# Shaping a nanobody against a Chitinophaga DUF4843 protein

The surface this nanobody covers on its target, a DUF4843 domain-containing protein from Chitinophaga, includes a loop where charged, aromatic and polar side chains sit together, and part of a helix. All structures and binding outcomes here are computed, not measured.

Target sequence: MKIFPIYFLLLTALVTGCAKSELLHYTEESNVFFSYTRFSTNYDTIMINFAFQGNRTEDSAGFYVNLLGKVTPDNRLFNMTADQSSTAVADKHYRLPVNDSLFIPANANQKLVPVKILRPADLREKTVSLFLKLSPNNNFQTNMSVFNAAATDVISATNLEIIIQDILPKPDLWDNNTSALGAYSRKKLELLVANQSLLLAKFYAGTLYSTTQLTNYSRQFQTYLNNQKNAGKTITEEDGTEMKMGSAVQ

Starting nanobody: QVQLVESGGGLVQAGGSLRLSCAASGRTVSDDDMGWFRQAPGKEREFVAVVFSDGVNKDYAHSVKGRFTISRDNAKNTVYLQMNSLKPEDTAVYYCAVEIPEEDDYREKYWGQGTQVTVSS

Here is the predicted structure of the unmutated complex.
């Protein structure tokens, strides 16, 4: 896969026809910019959904801060901060690396930055965003705001979004199978998947389970629920009501 | 070392469908990005589709969006490409790929040997 060309975006002063001497000195100034490349495609957004990660309590969102300019024999700090528009909360949803670790290494042109991502319970009810921003400092400018549009989108080079969630939405197949599955709940889906040794991702990857398969799994799971109830271990929904599959498997 | 073996290619008429499979061995790839590239005669290898390591998030080349569907079955260590509404322009050698995160420095991509898809008008 070819690397898409990187284009510099000059400040808007050129558009207004202001004096050229007010332009930034971009030809000799070192710049830093984000990159997040997956499968040879550049993205300005990282998605973390814990709902598909089992019982993991942490993850890491890794991305690069890159140098445009000459490498030097010194470590050079860059200024990366969480923007105030972020809905993610420090030490609750994420932890940034310590500031002293945020540098372009000596004789290198990039730094891998790992942001720790945490799994607090509020993520089950809401999605939060961490907006990271590169700002100028004594070492670097941040004049790169656009990557190559040939990747089908204009993407930011000095802003990066990390979306954090723990949400398992109702699968599309559910509404056509409620006679077997009953009302949707995340707890029901997770327990069904565990009990019948299913693949959670198959519920979201098109029509991979037939109606007959879903009915058979639902019948077996209903038997399990009945056995737990008879043993004094009634399995309930989060609202305290007894968990039941659909009317067809009762 | 991971090895990737594609299957399911062949000759099909325009408007038809094919399903490609890619079985991985030598490594459990459930935590890796996997997908498909293709190379038409005289062209560079181009991205087609990826399913990311979470097993749910996916991306497609604009030229195939809405016609191709990628999926994975981690129990079989296999990724699939369902190709519908095939066009002569889809004629290419299709390569399976896995991109494995390495410590500290980069993500390394490994390739299968490819499978020919030919779409006749």
């Amino acid at each position: 896969m070819k690397i898409f060309p990187i284009y510099f975006l000059l400040l808007t002063a050129l558009v207004t026809g202001c004096a050229k001497s007010e332009l930034l000195h971009y030809t000799e100034e070192s710049n830093v910019f984000f990159s997040y490349t997956r499968f040879s495609t550049n993205y300005d957004t990282i998605m973390i959904n814990f709902a598909f990660q089992g019982n993991r309590t942490e993850d890491s969102a890794g991305f690069y801060v890159n140098l445009l300019g000459k490498v030097t024999p010194d470590n050079r700090l860059f200024n990366m901060t969480a923007d105030q528009s972020s809905t993610a909360v420090a030490d609750k949803h994420y932890r940034l690396p310590v500031n002293d670790s945020l540098f372009i290494p000596a004789n290198a042109n990039q730094k891998l930055v790992p942001v720790k991502i945490l799994r607090p319970a509020d993520l089950r009810e809401k999605t939060v965003s961490l907006f990271l921003k590169l700002s100028p400092n004594n070492n670097f400018q941040t004049n790169m705001s656009v990557f190559n549009a040939a990747a089908t989108d204009v993407i930011s080079a000095t802003n990066l979004e990390i979306i954090i969630q723990d949400i398992l939405p109702k699968p599309d197949l559910w509404d056509n199978n409620t006679s077997a599955l009953g009302a949707y709940s995340r707890k029901k889906l997770e327990l069904l998947v565990a009990n019948q040794s299913l693949l959670l991702a198959k519920f979201y990857a098109g029509t991979l389970y037939s109606t007959t398969q879903l009915t058979n799994y639902s019948r077996q799971f209903q038997t399990y629920l009945n056995n737990q109830k008879n043993a004094g271990k009634t399995i309930t929904e989060e609202d305290g009501t007894e968990m039941k599959m659909g009317s067809a498997v009762q | 070392q991971v090895q990737l073996v594609e299957s399911g290619g062949g000759l099909v008429q325009a408007g038809g469908s094919l399903r490609l499979s890619c079985a991985a061995s030598g490594r459990t790839v459930s935590d890796d990005d996997m997908g498909w590239f293709r190379q038409a005669p005289g062209k560079e290898r181009e991205f087609v589709a990826v399913v990311f390591s979470d097993g749910v998030n996916k991306d497609y080349a604009h030229s195939v969006k809405g016609r191709f569907t990628i999926s994975r079955d981690n129990a079989k260590n296999t990724v699939y490409l369902q190709m519908n509404s095939l066009k002569p322009e889809d004629t290419a050698v299709y390569y399976c790929a896995v991109e494995i995160p390495e410590e500290d420095d980069y993500r390394e991509k490994y390739w299968g040997q490819g499978t020919q898809v030919t779409v006749s008008s």

Numbering is sequential along each chain, without an antibody scheme. Initially, binder F37, F47, V50, A97 and E99 pack against target F39, while binder D33 forms a salt bridge with target R38. Each variant is built on, and compared with, the best design so far, the incumbent.

## E99D/Y106G

Consider E99D/Y106G in CDR3. Does it raise, lower or preserve binding?

Prediction: It raises it. The shorter D99 keeps the glutamate's packing on target F39 and its hydrogen bond to that residue's backbone. Position 106 only grazes target Y64, before and after. The contacts do not explain the gain, and neither substitution can be credited alone. Both carry forward.

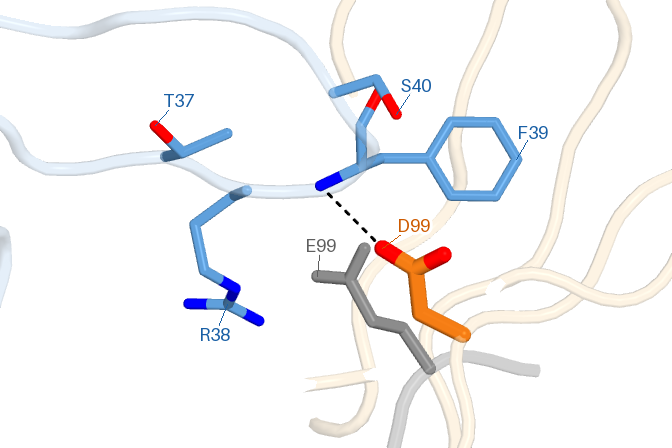
E99D beside target T37, R38, F39 and S40, with the old side chain gray, the new one orange and target residues blue. Here and below, any dashes link polar atoms that lie close in one sampled model; the text goes by what most predictions agree on, which may be fewer bonds.

## D59N

Were the binder to carry D59N in CDR2, how would it fare against the incumbent?

Prediction: Far worse. Binder D59 packs against target Y43 and hydrogen-bonds to it, whereas the variant has no reliable pose. Asparagine is similar in size but neutral, suggesting that the charge or hydrogen-bonding pattern matters here. The incumbent stays.

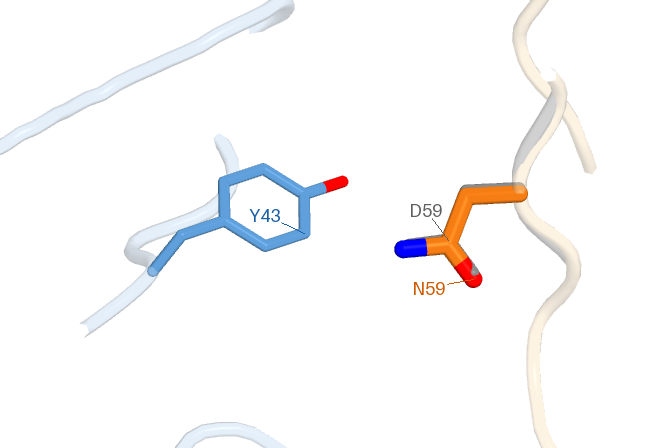
D59N near target Y43, with the variant laid onto the earlier pose.

## G35L

Can G35L in CDR1 be regarded as beneficial for engaging the target?

Prediction: No, it is severely detrimental. Binder G35 just brushes target F39, and with leucine the complex cannot be placed confidently. Glycine may leave room that the target's ring needs. The substitution is dropped.

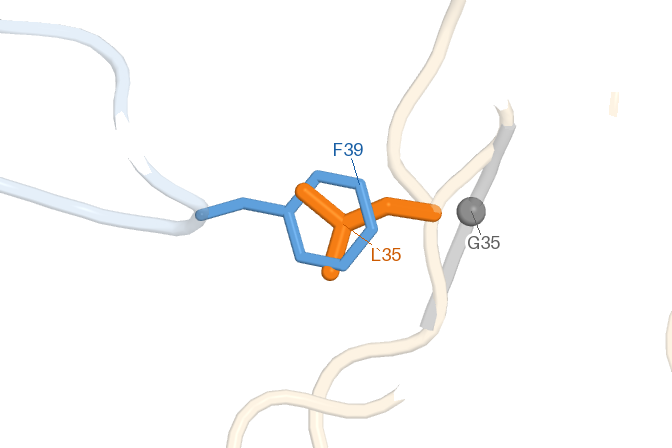
G35L near target F39, with the variant overlaid on the earlier pose.

## G35S

Take G35S at the same position. Does binding rise, fall or hold?

Prediction: It falls sharply. Even a small side chain beside target F39 leaves no dependable pose. Together with leucine, this suggests very tight space or a backbone that needs glycine. G35 stays.

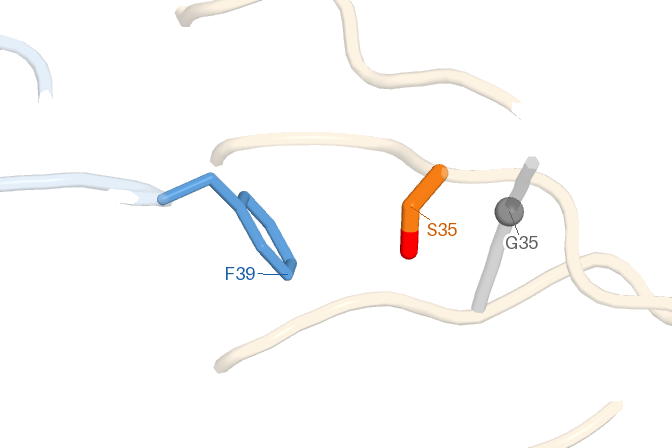
G35S beside target F39.

## P101K

How would a binder carrying P101K in CDR3 compare with the incumbent?

Prediction: Better. Proline makes no persistent target contact, but lysine forms a salt bridge with target D59 and a hydrogen bond to the backbone of target S60. Its long, positive side chain plausibly adds an anchor on this strand.

Elsewhere, binder F37 and F47 gain packing on target S40, and binder D105 trades a backbone hydrogen bond with target Y64 for a hydrogen bond to S60. Binder K109 loses its bond to S40. P101K carries forward.

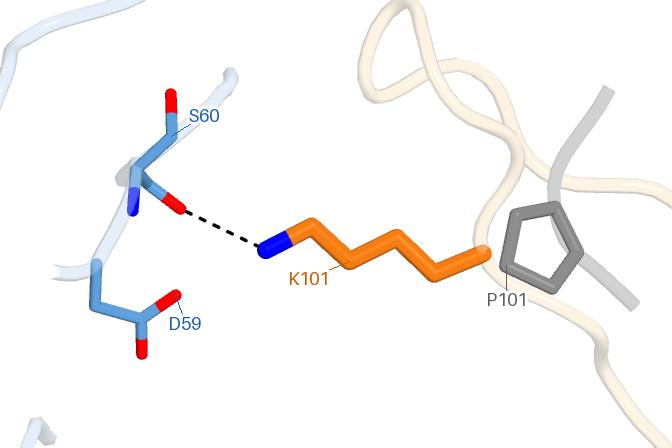
P101K with target D59 and S60, with the old binder laid onto the new pose.

## D99Y/K101S

Does D99Y/K101S in CDR3 benefit engagement?

Prediction: No, it is strongly detrimental, leaving no credible pose. Tyrosine may crowd target F39 where aspartate packs and hydrogen-bonds, while serine cannot replace lysine's salt bridge to target D59. Either could be responsible, and neither is kept.

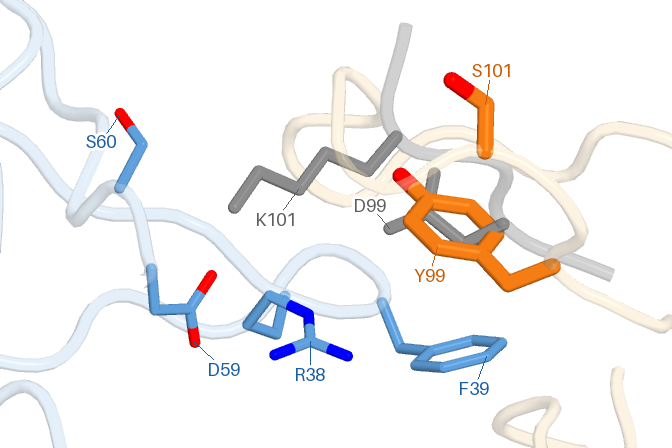
D99Y/K101S with target R38, F39, D59 and S60.

## D59T/D99S

Consider D59T/D99S, spanning CDR2 and CDR3. Does it strengthen, weaken or preserve binding?

Prediction: It weakens it greatly. In the incumbent, binder D59 hydrogen-bonds to target Y43 and binder D99 to the F39 backbone. With short, neutral hydroxyl side chains in their place, no convincing pose emerges. Their effects cannot be separated, and both aspartates stay.

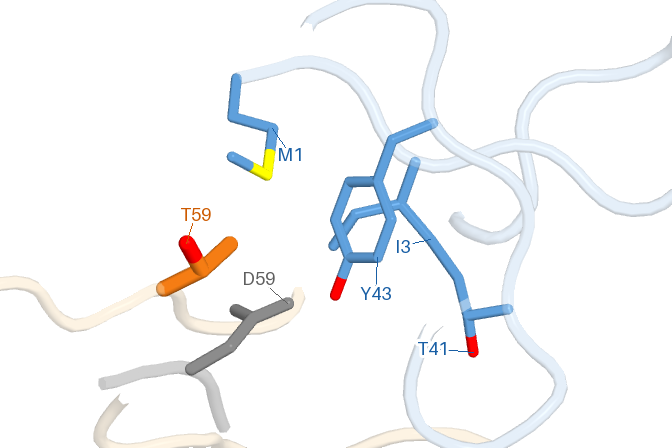
D59T with target M1, I3, T41 and Y43.

## D33A

With D33A in CDR1, how would the binder fare?

Prediction: Far worse than the incumbent. Alanine cannot form aspartate's salt bridge with target R38, and the pose becomes uncertain. Since this substitution comes alone, it points to that charge pair as an anchor. D33 is retained.

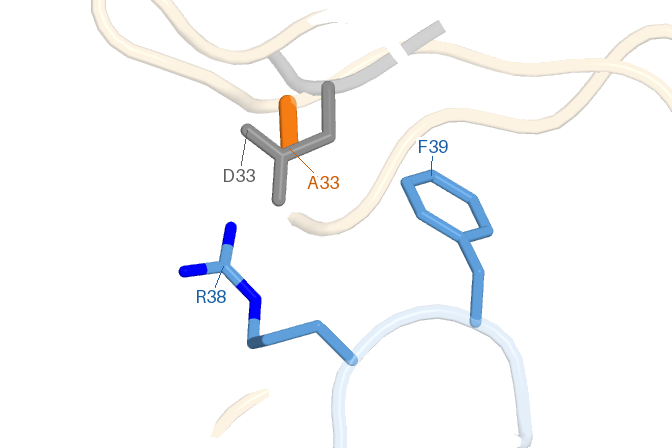
D33A beside target R38 and F39.

## D99V/D104Q

Can D99V/D104Q in CDR3 be counted as helpful?

Prediction: No, it is very harmful, with no trustworthy pose. Valine's side chain cannot hydrogen-bond to the target F39 backbone as D99 does, while binder D104 only skims target L112. That makes position 99 the likelier cause, though it is not isolated. The incumbent stands.

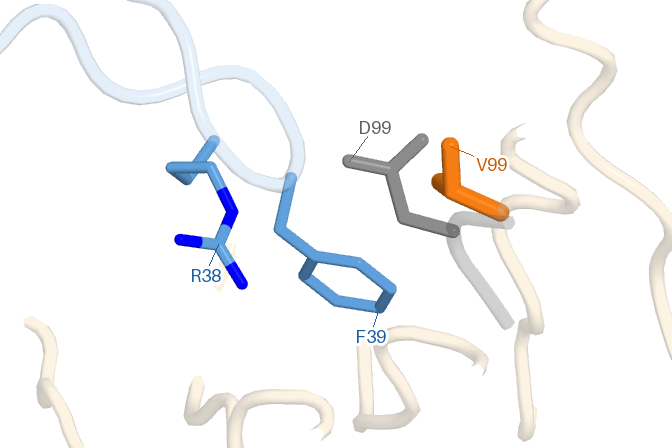
D99V beside target R38 and F39.

## D105G

Now take D105G in CDR3. Does it raise, lower or preserve binding?

Prediction: It raises it. Aspartate hydrogen-bonds to target S60 and packs on G62, whereas glycine makes a backbone-to-backbone hydrogen bond with G62. Removing the side chain may let the loop settle against this strand.

Binder D33 gains packing on target R38, and binder S53 a hydrogen bond to it. Binder V56 moves from target F52 and Y204 to A205. Binder D59 loses its bond to target Y43, so that bond alone may not explain the D59N result. D105G carries forward.

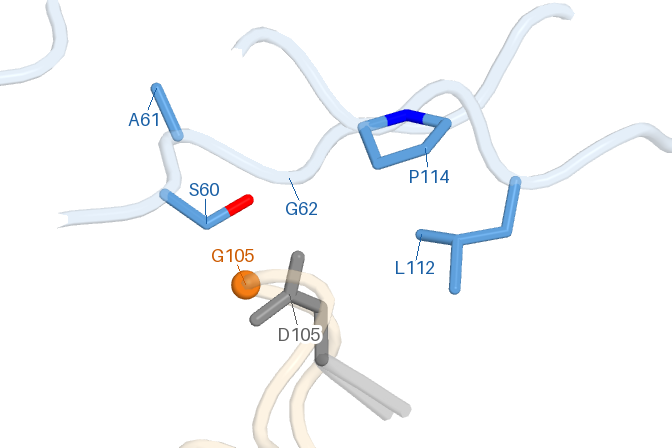
D105G with target S60, A61, G62, L112 and P114.

## F52W/E102Y

Were the binder to carry F52W/E102Y, in CDR2 and CDR3, how would it compare?

Prediction: Better than the incumbent. Binder F52 packs on target R38, and the larger tryptophan reaches F39 as well. Position 102 has no lasting target contact as either residue. The broader ring is a plausible explanation, but no variant separates the substitutions. Both carry forward.

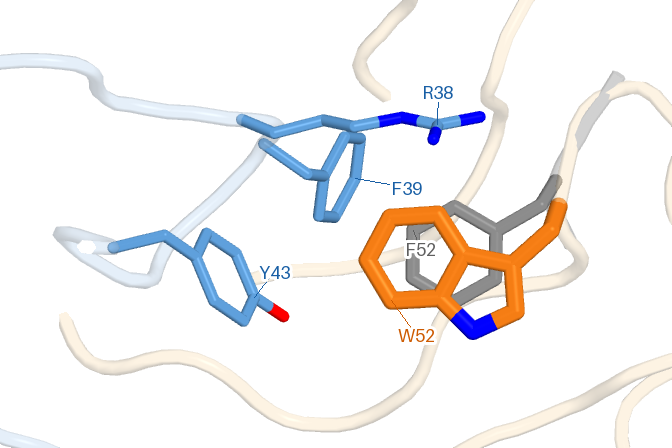
F52W with target R38, F39 and Y43.

## G35R/D99E

Is G35R/D99E, in CDR1 and CDR3, beneficial for engagement?

Prediction: No, it is severely detrimental, and no reliable pose remains. Both positions border target F39. Glutamate makes the same contacts as D99 in the starting design, so suspicion falls on the bulky arginine, consistent with G35L and G35S. Neither is kept.

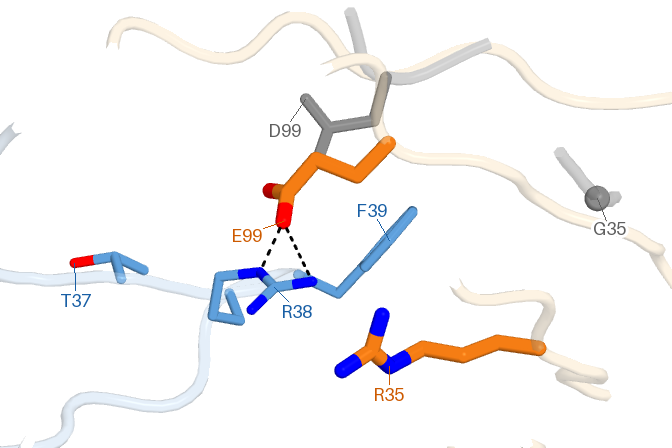
G35R/D99E with target T37, R38 and F39.

## D33E/G35V

Consider D33E/G35V in CDR1. Does binding rise, fall or hold?

Prediction: It falls steeply, leaving the pose unresolved. Glutamate keeps the charge that pairs with target R38 but lengthens the side chain, while valine adds bulk beside F39. Replacing G35 could suffice, so tolerance for E33 remains unknown. The incumbent stays.

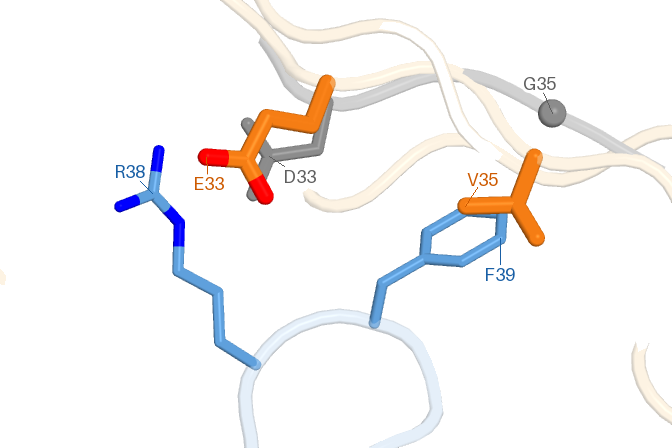
D33E/G35V near target R38 and F39, with the variant laid onto the earlier pose.

## A97L

How would the binder fare with A97L in CDR3?

Prediction: Worse than the incumbent. Leucine packs on target F39 as alanine does, but the pose shifts. Binder F37 and F47 lose target S40, and binder D54 loses target A201. Binder D33 gains F39, while binder D54 and V56 meet target F52. The added bulk probably displaces a snug fit, and A97 stays.

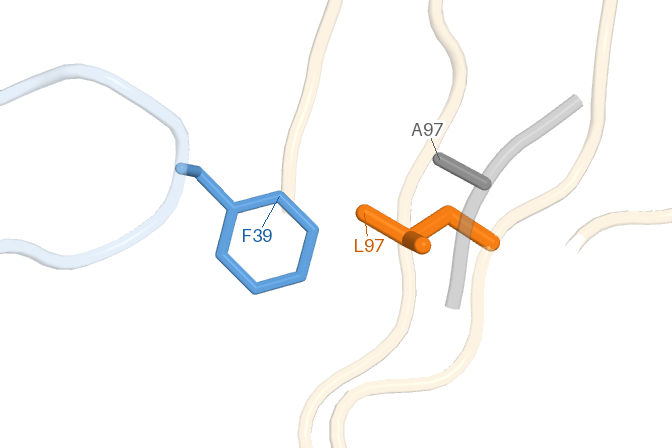
A97L beside target F39.

## The resulting design

The best design carries F52W/E99D/P101K/E102Y/D105G/Y106G. It is predicted to bind far better than the start, with moderate confidence in its interface.

Final nanobody: QVQLVESGGGLVQAGGSLRLSCAASGRTVSDDDMGWFRQAPGKEREFVAVVWSDGVNKDYAHSVKGRFTISRDNAKNTVYLQMNSLKPEDTAVYYCAVDIKYEDGGREKYWGQGTQVTVSS

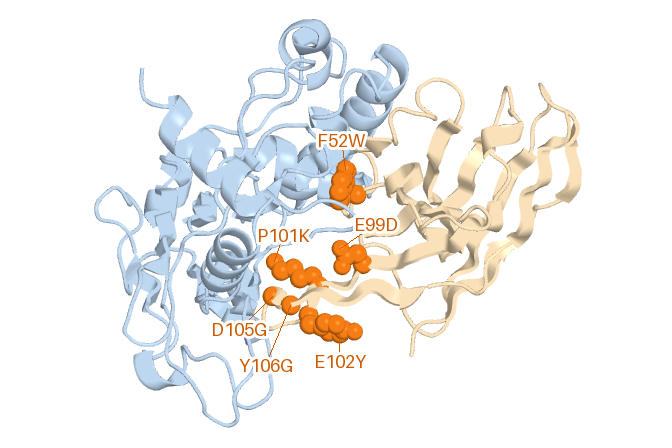
The whole final complex, with the target pale blue, the binder pale orange and side chains differing from the start as orange spheres.

## What this target wants

The predictions favor a close-fitting pocket for target F39, lined by binder F37, F47, V50, W52 and a small A97, with glycine at 35. They favor aspartate at 99, hydrogen-bonding to the F39 backbone, although D99 and W52 each arrive with a partner substitution. Beside this pocket, target R38 pairs with an acidic binder D33 and hydrogen-bonds to binder S53.

Along the target's strand, the predictions favor lysine at binder 101, opposite target D59, and glycine at 105, though its bond to G62 is not evident in the final model. Binder V56 supplies hydrophobic packing around target L199, A201, K202, A205 and L208.

The models argue against a side chain at binder 35, added bulk at 97, and removing the charge at 33 or 59, even though binder D59 has no clear final contact. Neutral replacements at 99 also fare badly, but are seen only in combination.